# Reading an antibody interface on a Blautia fibronectin type-III domain

The surface this antibody covers is a stretch of strands and adjoining loops, where lysine and arginine side chains lie among serines, tyrosines and small hydrophobic residues. It belongs to a fibronectin type-III domain-containing protein from Blautia, and the binder is an Fv, a pair of heavy and light variable domains. Every structure and outcome here is computed from models of the complex, not measured.

Target sequence: MEKSPAKNQASISWKPVKSITAYQIQYSTSSNFKGAKTITAKGSSKSAILKKLTRGKKYYIRIRTYKTVSKKNYYSVWSRTSSVKIK

Starting binder: VH: EVQLLQSGAELVRPGALVKLSCKASGFTSDDGFLHWVKQRPEQGLEWFGWIDPDDGGPIYDPKFQGKASITADTSSNTAYLQLSSLTSEDTAVYYCAGEDTLIQAMAYWGQGTSVTVSS VL: DVLMTQTPLSLPVSLGDQASISCRSSQSLLHFSGNNMLEWYLQKPGQSPKLLIYKASNRFSGVPDRFSGSGSGTDFTLKISRVEAEDLGVYYCFQSNQEPRTFGGGTKLEIK

Co-folded model of the target and the binder:
Amino acid sequence: MEKSPAKNQASISWKPVKSITAYQIQYSTSSNFKGAKTITAKGSSKSAILKKLTRGKKYYIRIRTYKTVSKKNYYSVWSRTSSVKIK
Amino acid sequence: EVQLLQSGAELVRPGALVKLSCKASGFTSDDGFLHWVKQRPEQGLEWFGWIDPDDGGPIYDPKFQGKASITADTSSNTAYLQLSSLTSEDTAVYYCAGEDTLIQAMAYWGQGTSVTVSS
Amino acid sequence: DVLMTQTPLSLPVSLGDQASISCRSSQSLLHFSGNNMLEWYLQKPGQSPKLLIYKASNRFSGVPDRFSGSGSGTDFTLKISRVEAEDLGVYYCFQSNQEPRTFGGGTKLEIK
């Protein structure tokens, strides 16, 4: 679930996935994710806040999980692309 | 209410290039995606990709990159599908379809454009 | 890529019959939102496809309640409780959970 509840911000929420290390969230004003910014959320999380976004712009968002085993990350596929317009 | 009007039928020679159009009207969300779908004669549906008209950066099925180029013109609410280096395998009906933001599915379909590649 | 397998390929029926169409995906279609991103489309002869079901079980506006979708994860079903002549055509399942988005091979609903 993606919303812009405050100026220059987006809120993303999800159903928690068990037995993972973290979520990786990418966002960009380009739908192909060129120049995308990436943040990491703890595996126990069910939401994240994206800050310092440009007002009135549409941002494209995708999320994946990863599990760290022996210092190597194993990633899921990216979710479908979603979008939100920033207040 | 939402209407997608596609350009007319094309009869073309192998090796040619065609550009198909899909004009949207009554589209109420500024964040809906526009999809292109191919259907060869008596065959199933194949998804080519989508574009958000607001962004202009399309997403393709990798199998059709290089064959297809998806673009959009937000000033005219029109999306385009360009097909290059045409062969008999490109003879098909090409649909545009509009994704509704709330439903997150292709709720609106154009009438299709028939492309015939004839030697 | 997510492979979408429909069965049967052809489904002959008499009018008034119940019909059931299966769609199986090679990967889970459960999105982080909790929705299963699986759609059903009907293409009647000579027409464009039409959306019937979205998010596995929701009927699109104007779709009769004799159509119902069910399933989760990798296994999905479309049921028609009483087949009418206007229901004849080819049914496609479609996953929109990840790129590239993919159609099933289709199931032709036809009169015996």
């Amino acid at each position: 679930m993606e919303k812009s509840p405050a100026k220059n911000q987006a809120s993303i929420s999800w159903k928690p996935v068990k037995s993972i290390t973290a979520y990786q969230i990418q966002y960009s004003t380009s739908s192909n994710f060129k120049g995308a910014k990436t943040i990491t959320a703890k595996g126990s999380s069910k939401s994240a806040i994206l800050k310092k976004l440009t007002r009135g712009k549409k941002y494209y968002i995708r999320i994946r999980t990863y599990k760290t085993v022996s210092k190597k990350n194993y990633y899921s596929v990216w979710s479908r692309t979603s979008s939100v317009k920033i207040k | 209410e939402v209407q997608l009007l596609q350009s007319g039928a094309e009869l073309v020679r192998p090796g040619a290039l065609v550009k198909l159009s899909c004009k949207a009207s009554g589209f109420t969300s500024d964040d809906g995606f526009l999809h292109w779908v191919k259907q060869r004669p008596e065959q199933g549906l194949e998804w080519f990709g989508w574009i958000d008209p607001d962004d202009g950066g399309p997403i393709y099925d990798p199998k059709f990159q290089g064959k297809a180029s998806i673009t959009a013109d937000t000033s005219s609410n029109t999306a385009y599908l360009q097909l290059s280096s045409l062969t008999s395998e490109d003879t098909a009906v090409y649909y545009c379809a509009g994704e509704d933001t709330l439903i997150q599915a292709m709720a609106y379909w154009g009438q299709g454009t028939s492309v015939t590649v004839s030697s | 890529d997510v492979l979408m397998t429909q069965t049967p390929l052809s489904l002959p029926v008499s009018l008034g019959d119940q019909a059931s169409i299966s769609c199986r995906s090679s990967q889970s279609l459960l999105h982080f939102s909790g929705n299963n991103m699986l759609e059903w489309y009907l293409q009647k002869p000579g027409q464009s496809p039409k959306l019937l079901i979205y998010k596995a079980s929701n009927r699109f506006s104007g779709v009769p309640d004799r159509f119902s979708g069910s399933g989760s994860g990798t296994d999905f079903t479309l049921k028609i409780s009483r087949v009418e002549a206007e229901d004849l055509g080819v049914y496609y399942c479609f996953q929109s959970n990840q790129e590239p988005r993919t159609f099933g091979g289709g199931t032709k609903l036809e009169i015996k």

Residues are numbered sequentially along each chain, not by an antibody numbering scheme. Each variant is compared with the parent sequence, meaning the best design so far.

## Heavy p.Asp52Arg

Heavy Asp52, in CDR-H2, forms a salt bridge with target Lys58 and a hydrogen bond with target Tyr60, packing against both. Would you expect p.Asp52Arg to loosen the binder's hold?

Yes, the predicted hold is far looser, and the model cannot place the binder reliably. Reversing the charge beside a lysine probably turns attraction into repulsion.

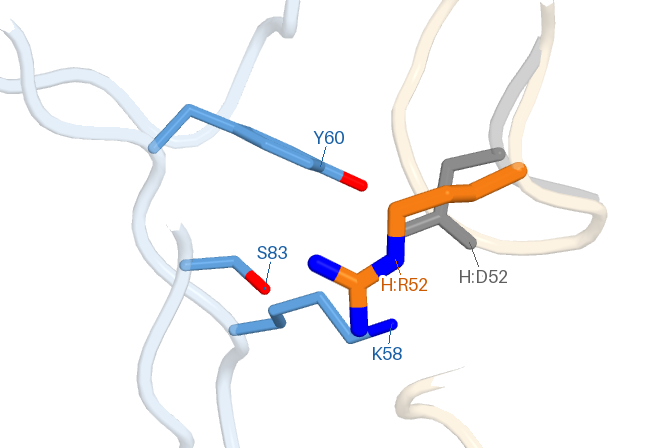
Heavy p.Asp52Arg overlaid on the parent pose near target Lys58 and Tyr60, with the old side chain gray, the new one orange and target residues blue. The close-ups each come from a single predicted structure, whose polar contacts are dashed; only those that persist from model to model count as bonds in the text.

## Light p.His31Asp

Light His31, in CDR-L1, rests against target Arg80. Does p.His31Asp hurt binding?

Yes, predicted binding suffers, and the pose becomes uncertain. An acid beside an arginine sounds attractive, but aspartate may be a poor substitute for the ring's packing surface.

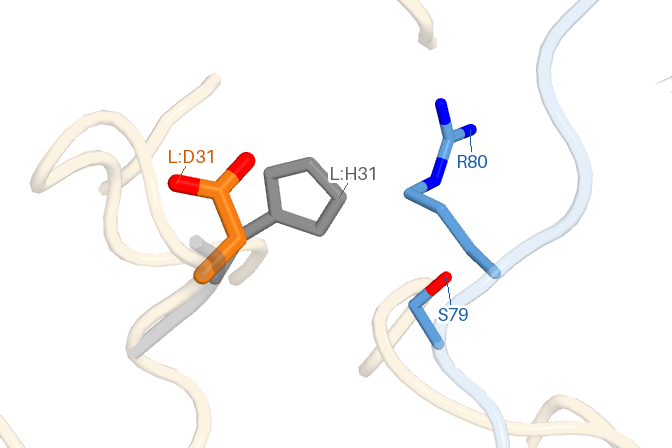
Light p.His31Asp overlaid on the parent pose, beside target Ser79 and Arg80.

## Heavy p.Asp55Val and p.Glu99Asp

Heavy Asp55 hydrogen-bonds to target Ser31 and packs against target Ser30 and Tyr60, while heavy Glu99, in CDR-H3, forms a salt bridge with target Arg80. Do p.Asp55Val and p.Glu99Asp improve binding?

No, predicted binding is much worse, with no dependable pose. Valine's side chain cannot hydrogen-bond and the shorter acid may not reach Arg80, so either could be responsible.

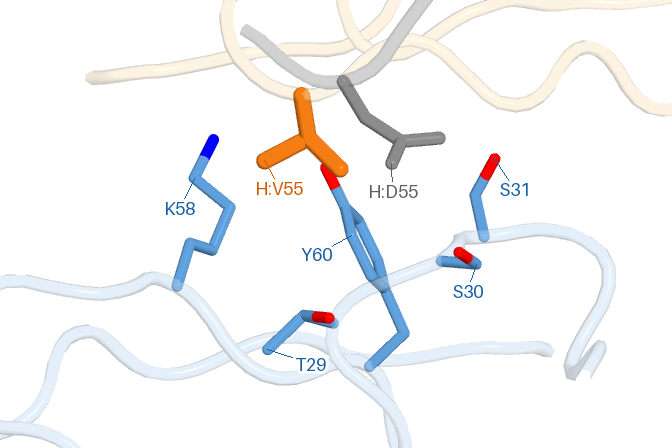
Heavy p.Asp55Val overlaid on the parent pose, near target Ser30, Ser31 and Tyr60.

## Light p.Met37Phe

Light Met37, in CDR-L1, also lies against target Arg80. In the model, does p.Met37Phe tighten or loosen the complex?

Neither: the modelled complex is about as favorable as before. Phenylalanine still packs against Arg80, which seems to accept either nonpolar neighbor, although heavy Phe33 loses contact with target Tyr60. The parent sequence keeps methionine.

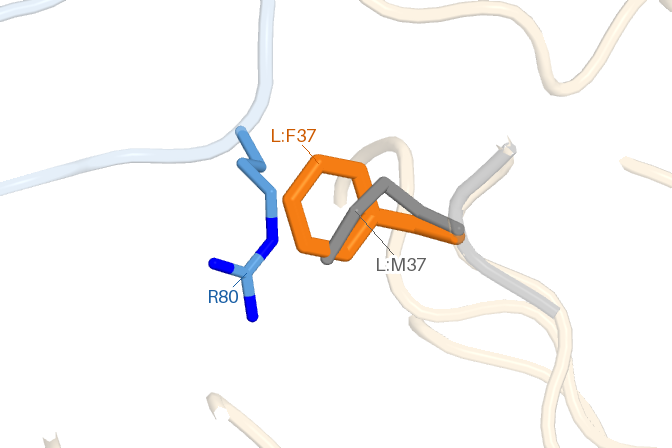
Light p.Met37Phe beside target Arg80.

## Heavy p.Pro58Gln

Heavy Pro58, in CDR-H2, only grazes target Asn32. Does p.Pro58Gln favor binding or disfavor it?

It favors predicted binding, and this variant becomes the parent sequence. The backbone of Gln58 hydrogen-bonds to target Ser31, while heavy Gly57 loses its own bond to that serine. Heavy Asp54 gains packing against target Lys58, and heavy Asp30 lets go of target Lys58 and Lys85. Removing proline frees a backbone NH and relaxes the loop, which may matter more than the glutamine side chain.

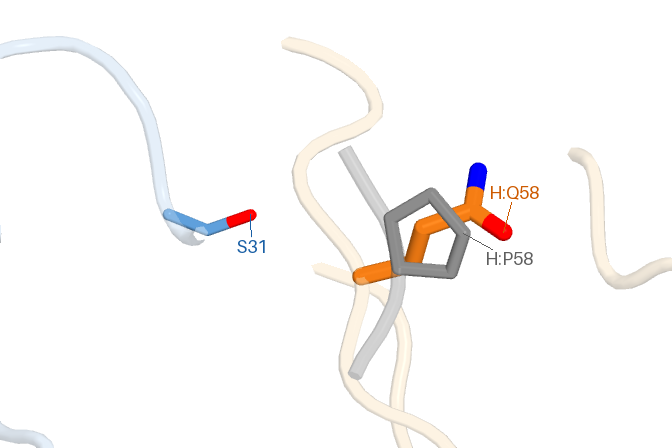
Heavy p.Pro58Gln beside target Ser31.

## Light p.Phe32Leu and p.Gly34Gln

In CDR-L1, light Phe32 nestles among target Val17, Tyr23, Ile63, Thr65 and Ser79 and makes a backbone hydrogen bond with target Lys15, which light Gly34 just brushes. If we introduce p.Phe32Leu and p.Gly34Gln, should we expect improvement?

No, expect a decline. Leu32 keeps the backbone bond but packs only against Ile63, while Gln34 gains packing against Lys15. The smaller leucine probably underfills the pocket, though neither mutation is tested alone.

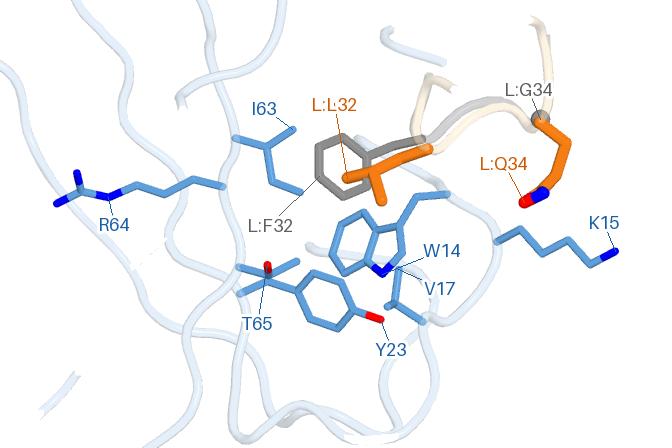
Light p.Phe32Leu and p.Gly34Gln with target Lys15, Val17, Tyr23, Ile63 and Thr65.

## Heavy p.Gly57Asn

Heavy Gly57, in CDR-H2, now makes only glancing contact with target Ser31 and Tyr60. Would you expect p.Gly57Asn to loosen the hold?

No, the predicted hold is far tighter, and the mutation joins the parent sequence. Asn57 hydrogen-bonds to the backbone of target Thr29 and Ser31 and to the Ser31 side chain, and packs against target Ser30, Ser31 and Tyr60. A compact amide that both donates and accepts hydrogen bonds appears well matched to this polar loop.

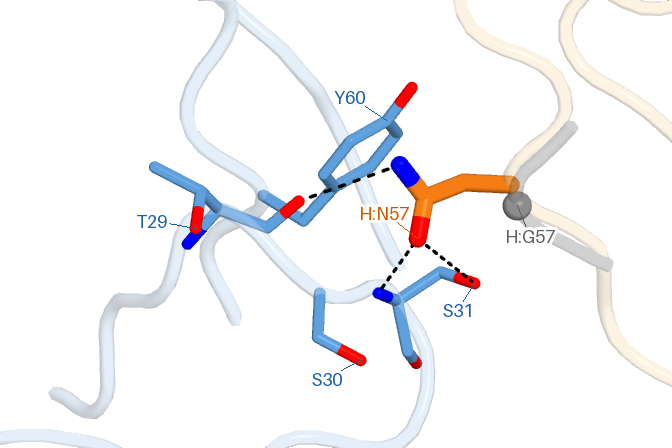
Heavy p.Gly57Asn with target Thr29, Ser30, Ser31 and Tyr60.

## Heavy p.Asn57Glu

Heavy Asn57 now bridges the target's Thr29–Ser31 loop and Tyr60. Does p.Asn57Glu hurt binding?

Yes, predicted binding falls sharply, and no trustworthy pose emerges. Glutamate is longer and charged, and its side chain cannot donate hydrogen bonds to backbone carbonyls, any of which could spoil the fit.

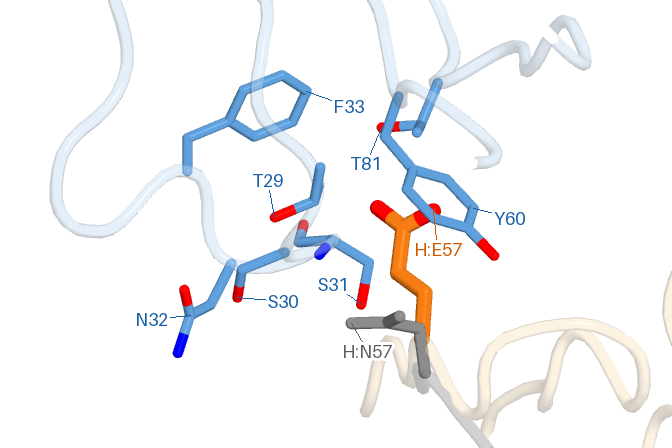
Heavy p.Asn57Glu overlaid on the parent pose, near target Thr29, Ser30, Ser31 and Tyr60.

## Heavy p.Asp52Leu

Heavy Asp52 still pairs with target Lys58 and Tyr60. Does the similarly shaped but nonpolar p.Asp52Leu improve binding?

No, it makes predicted binding far worse and leaves the pose unresolved. Leucine brings no positive charge, so simply losing the carboxylate's interactions seems enough to do the damage.

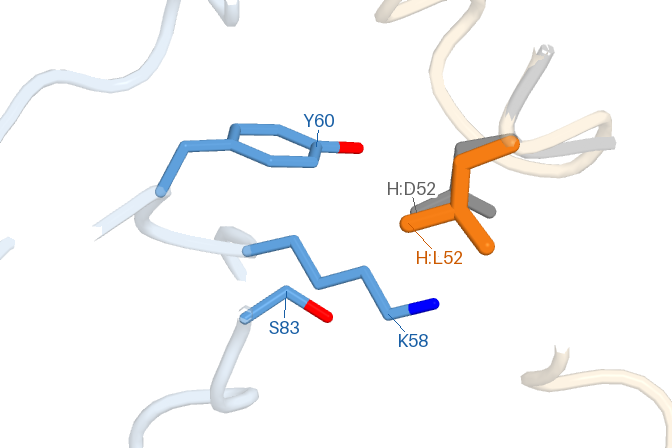
Heavy p.Asp52Leu overlaid on the parent pose, near target Lys58 and Tyr60.

## Heavy p.Asn57Thr and light p.Ser96Asn

Heavy Asn57 bonds to target Thr29 and Ser31, and light Ser96, in CDR-L3, bonds through its backbone to target Arg80. Do heavy p.Asn57Thr and light p.Ser96Asn tighten or loosen the modelled complex?

They loosen it greatly, and the binder's placement is uncertain. Threonine may lack the amide's reach, or the larger light-chain residue may disturb its loop.

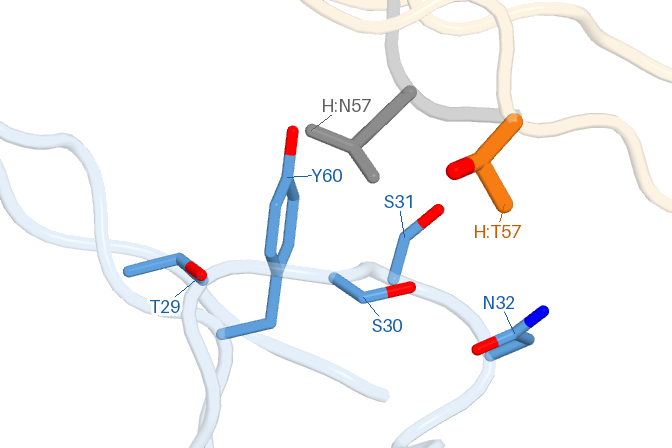
Heavy p.Asn57Thr near target Thr29, Ser30, Ser31 and Tyr60.

## Heavy p.Asn57Tyr and p.Gln104Asp

Heavy Asn57 fits against the target's serine loop, whereas heavy Gln104, in CDR-H3, scarcely reaches target Arg80. Do p.Asn57Tyr and p.Gln104Asp favor binding or disfavor it?

They strongly disfavor predicted binding, and the model settles on no reliable arrangement. Tyrosine may be too bulky for the site, but the new acid could also contribute.

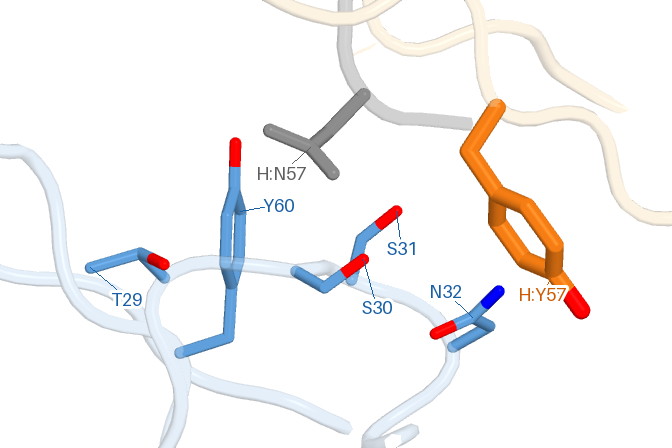
Heavy p.Asn57Tyr near target Thr29, Ser30, Ser31 and Tyr60.

## Heavy p.Asn57Glu and light p.His31Tyr

Heavy Asn57 holds target Thr29 and Ser31, while light His31 leans on target Arg80. With heavy p.Asn57Glu and light p.His31Tyr, should we expect improvement?

No, expect a steep decline, with the pose in doubt. Glu57 does comparable harm alone, so we learn little about the tyrosine beyond its failure to compensate.

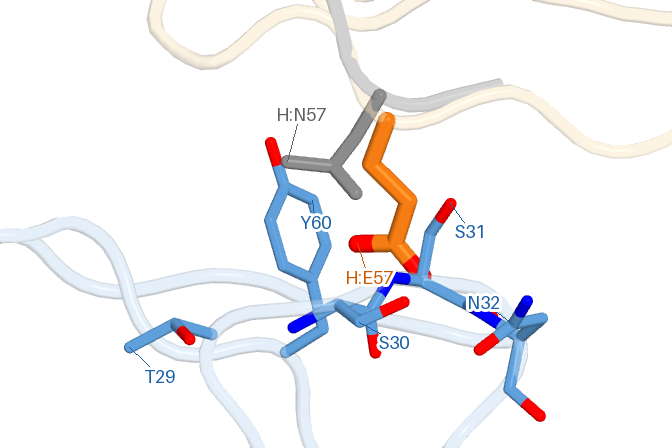
Heavy p.Asn57Glu overlaid on the parent pose, near target Thr29, Ser31 and Tyr60.

## Heavy p.Asp55Thr and p.Gln104Ser

Heavy Asp55 now packs against and hydrogen-bonds to target Tyr60, and heavy Gln104 remains at the fringe of target Arg80. Would you expect p.Asp55Thr and p.Gln104Ser to loosen the hold?

No, the predicted hold tightens, and both enter the parent sequence. Thr55 keeps the Tyr60 hydrogen bond and packs against target Lys58, while Ser104 stays peripheral. Heavy Asn57 gives up its packing against target Ser30 and its bond to the Ser31 side chain. Threonine's mix of hydroxyl and methyl may suit this spot, but the gain belongs to the pair.

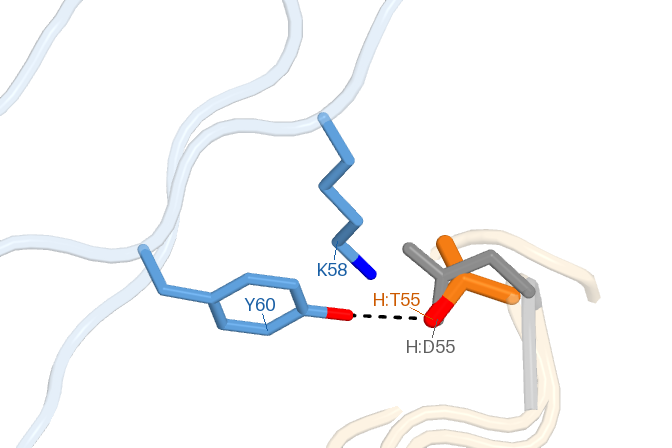
Heavy p.Asp55Thr with target Lys58 and Tyr60.

## Heavy p.Thr55Trp

Heavy Thr55 touches target Lys58 and bonds to target Tyr60. Does p.Thr55Trp hurt binding?

Yes, predicted binding weakens. Trp55 packs against target Lys57, Lys58 and Lys85 but drops the Tyr60 bond. Heavy Asn57 gains a bond to Tyr60 while leaving target Ser31, and heavy Asp54 loses its salt bridge to Lys58. The large ring seems to buy new packing by displacing its neighbors.

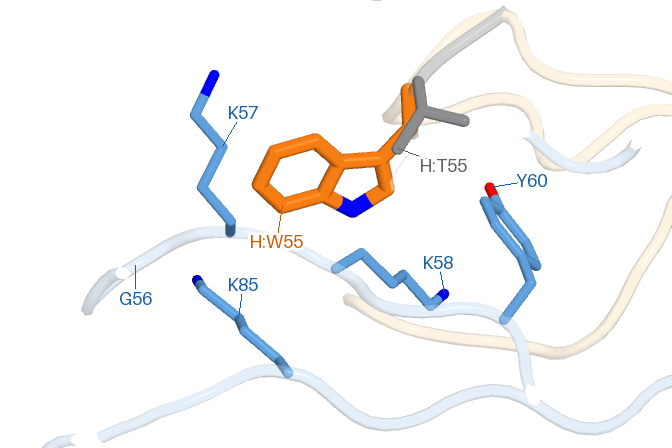
Heavy p.Thr55Trp with target Lys57, Lys58, Tyr60 and Lys85.

## Heavy p.Phe33Tyr and p.Ser104Leu

Heavy Phe33, in CDR-H1, packs against target Tyr60, and heavy Ser104 hardly meets target Arg80. Do p.Phe33Tyr and p.Ser104Leu improve binding?

No, predicted binding is much poorer, without a credible pose. Both add bulk and could crowd the interface, but the contacts do not reveal the cause.

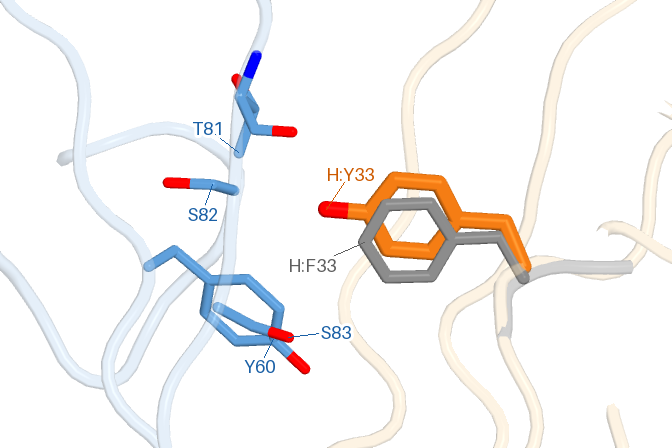
Heavy p.Phe33Tyr overlaid on the parent pose, near target Tyr60, Thr81 and Ser83.

## Heavy p.Asp52Leu alongside Thr55

With Thr55 nearby, heavy Asp52 retains its bonds to target Lys58 and Tyr60. In this background, does p.Asp52Leu tighten or loosen the modelled complex?

It loosens it substantially. Leu52 packs against Tyr60, but the salt bridge and hydrogen bond vanish, and heavy Phe33 loses its Tyr60 contact. Nonpolar packing apparently cannot replace the carboxylate.

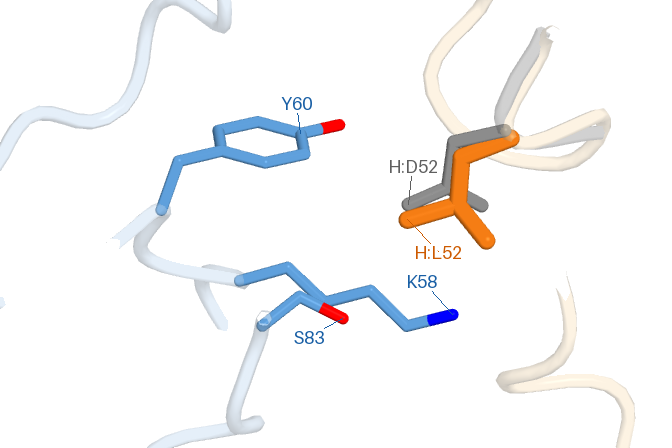
Heavy p.Asp52Leu with target Lys58 and Tyr60.

## Light p.Ser96Trp

Light Ser96 contacts target Arg80 through a backbone hydrogen bond. Does p.Ser96Trp favor binding or disfavor it?

It heavily disfavors predicted binding, and the model finds no convincing placement. Even a backbone contact depends on the side chain fitting, and tryptophan may push the loop out of position.

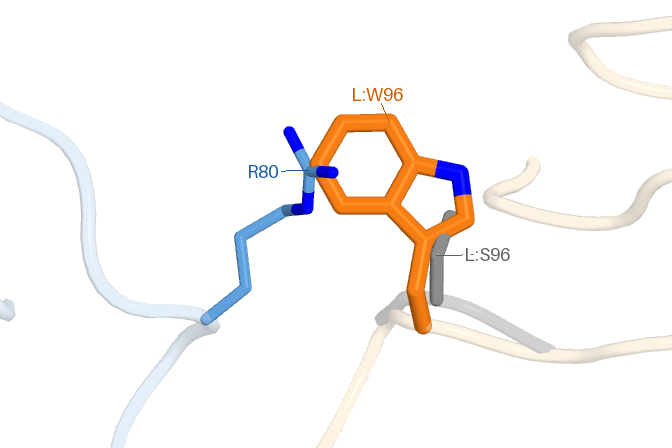
Light p.Ser96Trp overlaid on the parent pose, beside target Arg80.

## The resulting design

The best design carries heavy p.Asp55Thr, p.Gly57Asn, p.Pro58Gln and p.Gln104Ser, with the light chain unchanged. Its predicted binding is far better than the starting binder's, and its interface is modelled with confidence.

Final binder: VH: EVQLLQSGAELVRPGALVKLSCKASGFTSDDGFLHWVKQRPEQGLEWFGWIDPDTGNQIYDPKFQGKASITADTSSNTAYLQLSSLTSEDTAVYYCAGEDTLISAMAYWGQGTSVTVSS VL: DVLMTQTPLSLPVSLGDQASISCRSSQSLLHFSGNNMLEWYLQKPGQSPKLLIYKASNRFSGVPDRFSGSGSGTDFTLKISRVEAEDLGVYYCFQSNQEPRTFGGGTKLEIK

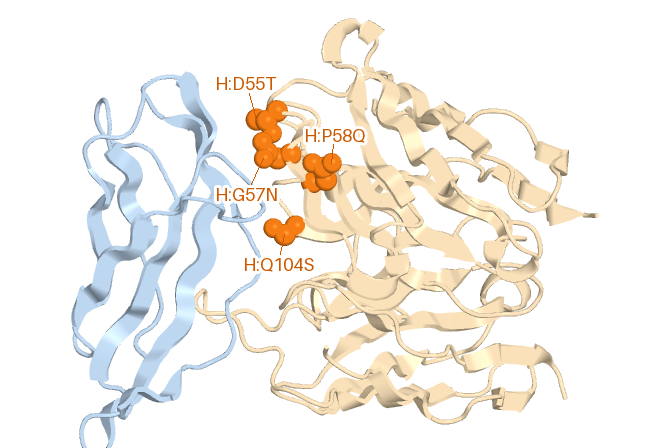
The whole final complex, with the target pale blue, the binder pale orange and side chains that differ from the start as orange spheres.

## What this target wants from a binder

Around target Lys58 and Tyr60, the predictions favor aspartate at heavy 52, supported by heavy Asp54, aromatic heavy Phe33 and Trp50, and a small hydrogen-bonding residue such as threonine at heavy 55. At target Ser31, they favor asparagine at heavy 57, followed by glutamine in place of proline.

In the light chain, the models favor keeping Phe32 in the pocket around target Tyr23 and Ile63. Target Arg80 is held by light His31, a nonpolar residue at light 37, and the backbone of light Ser96 and Asn97.

The predictions argue against arginine or leucine at heavy 52, glutamate at heavy 57, aspartate at light 31, and tryptophan at heavy 55 or light 96. Overall, they favor compact polar side chains placed to make specific hydrogen bonds over added bulk, or charge chosen only because the target is basic.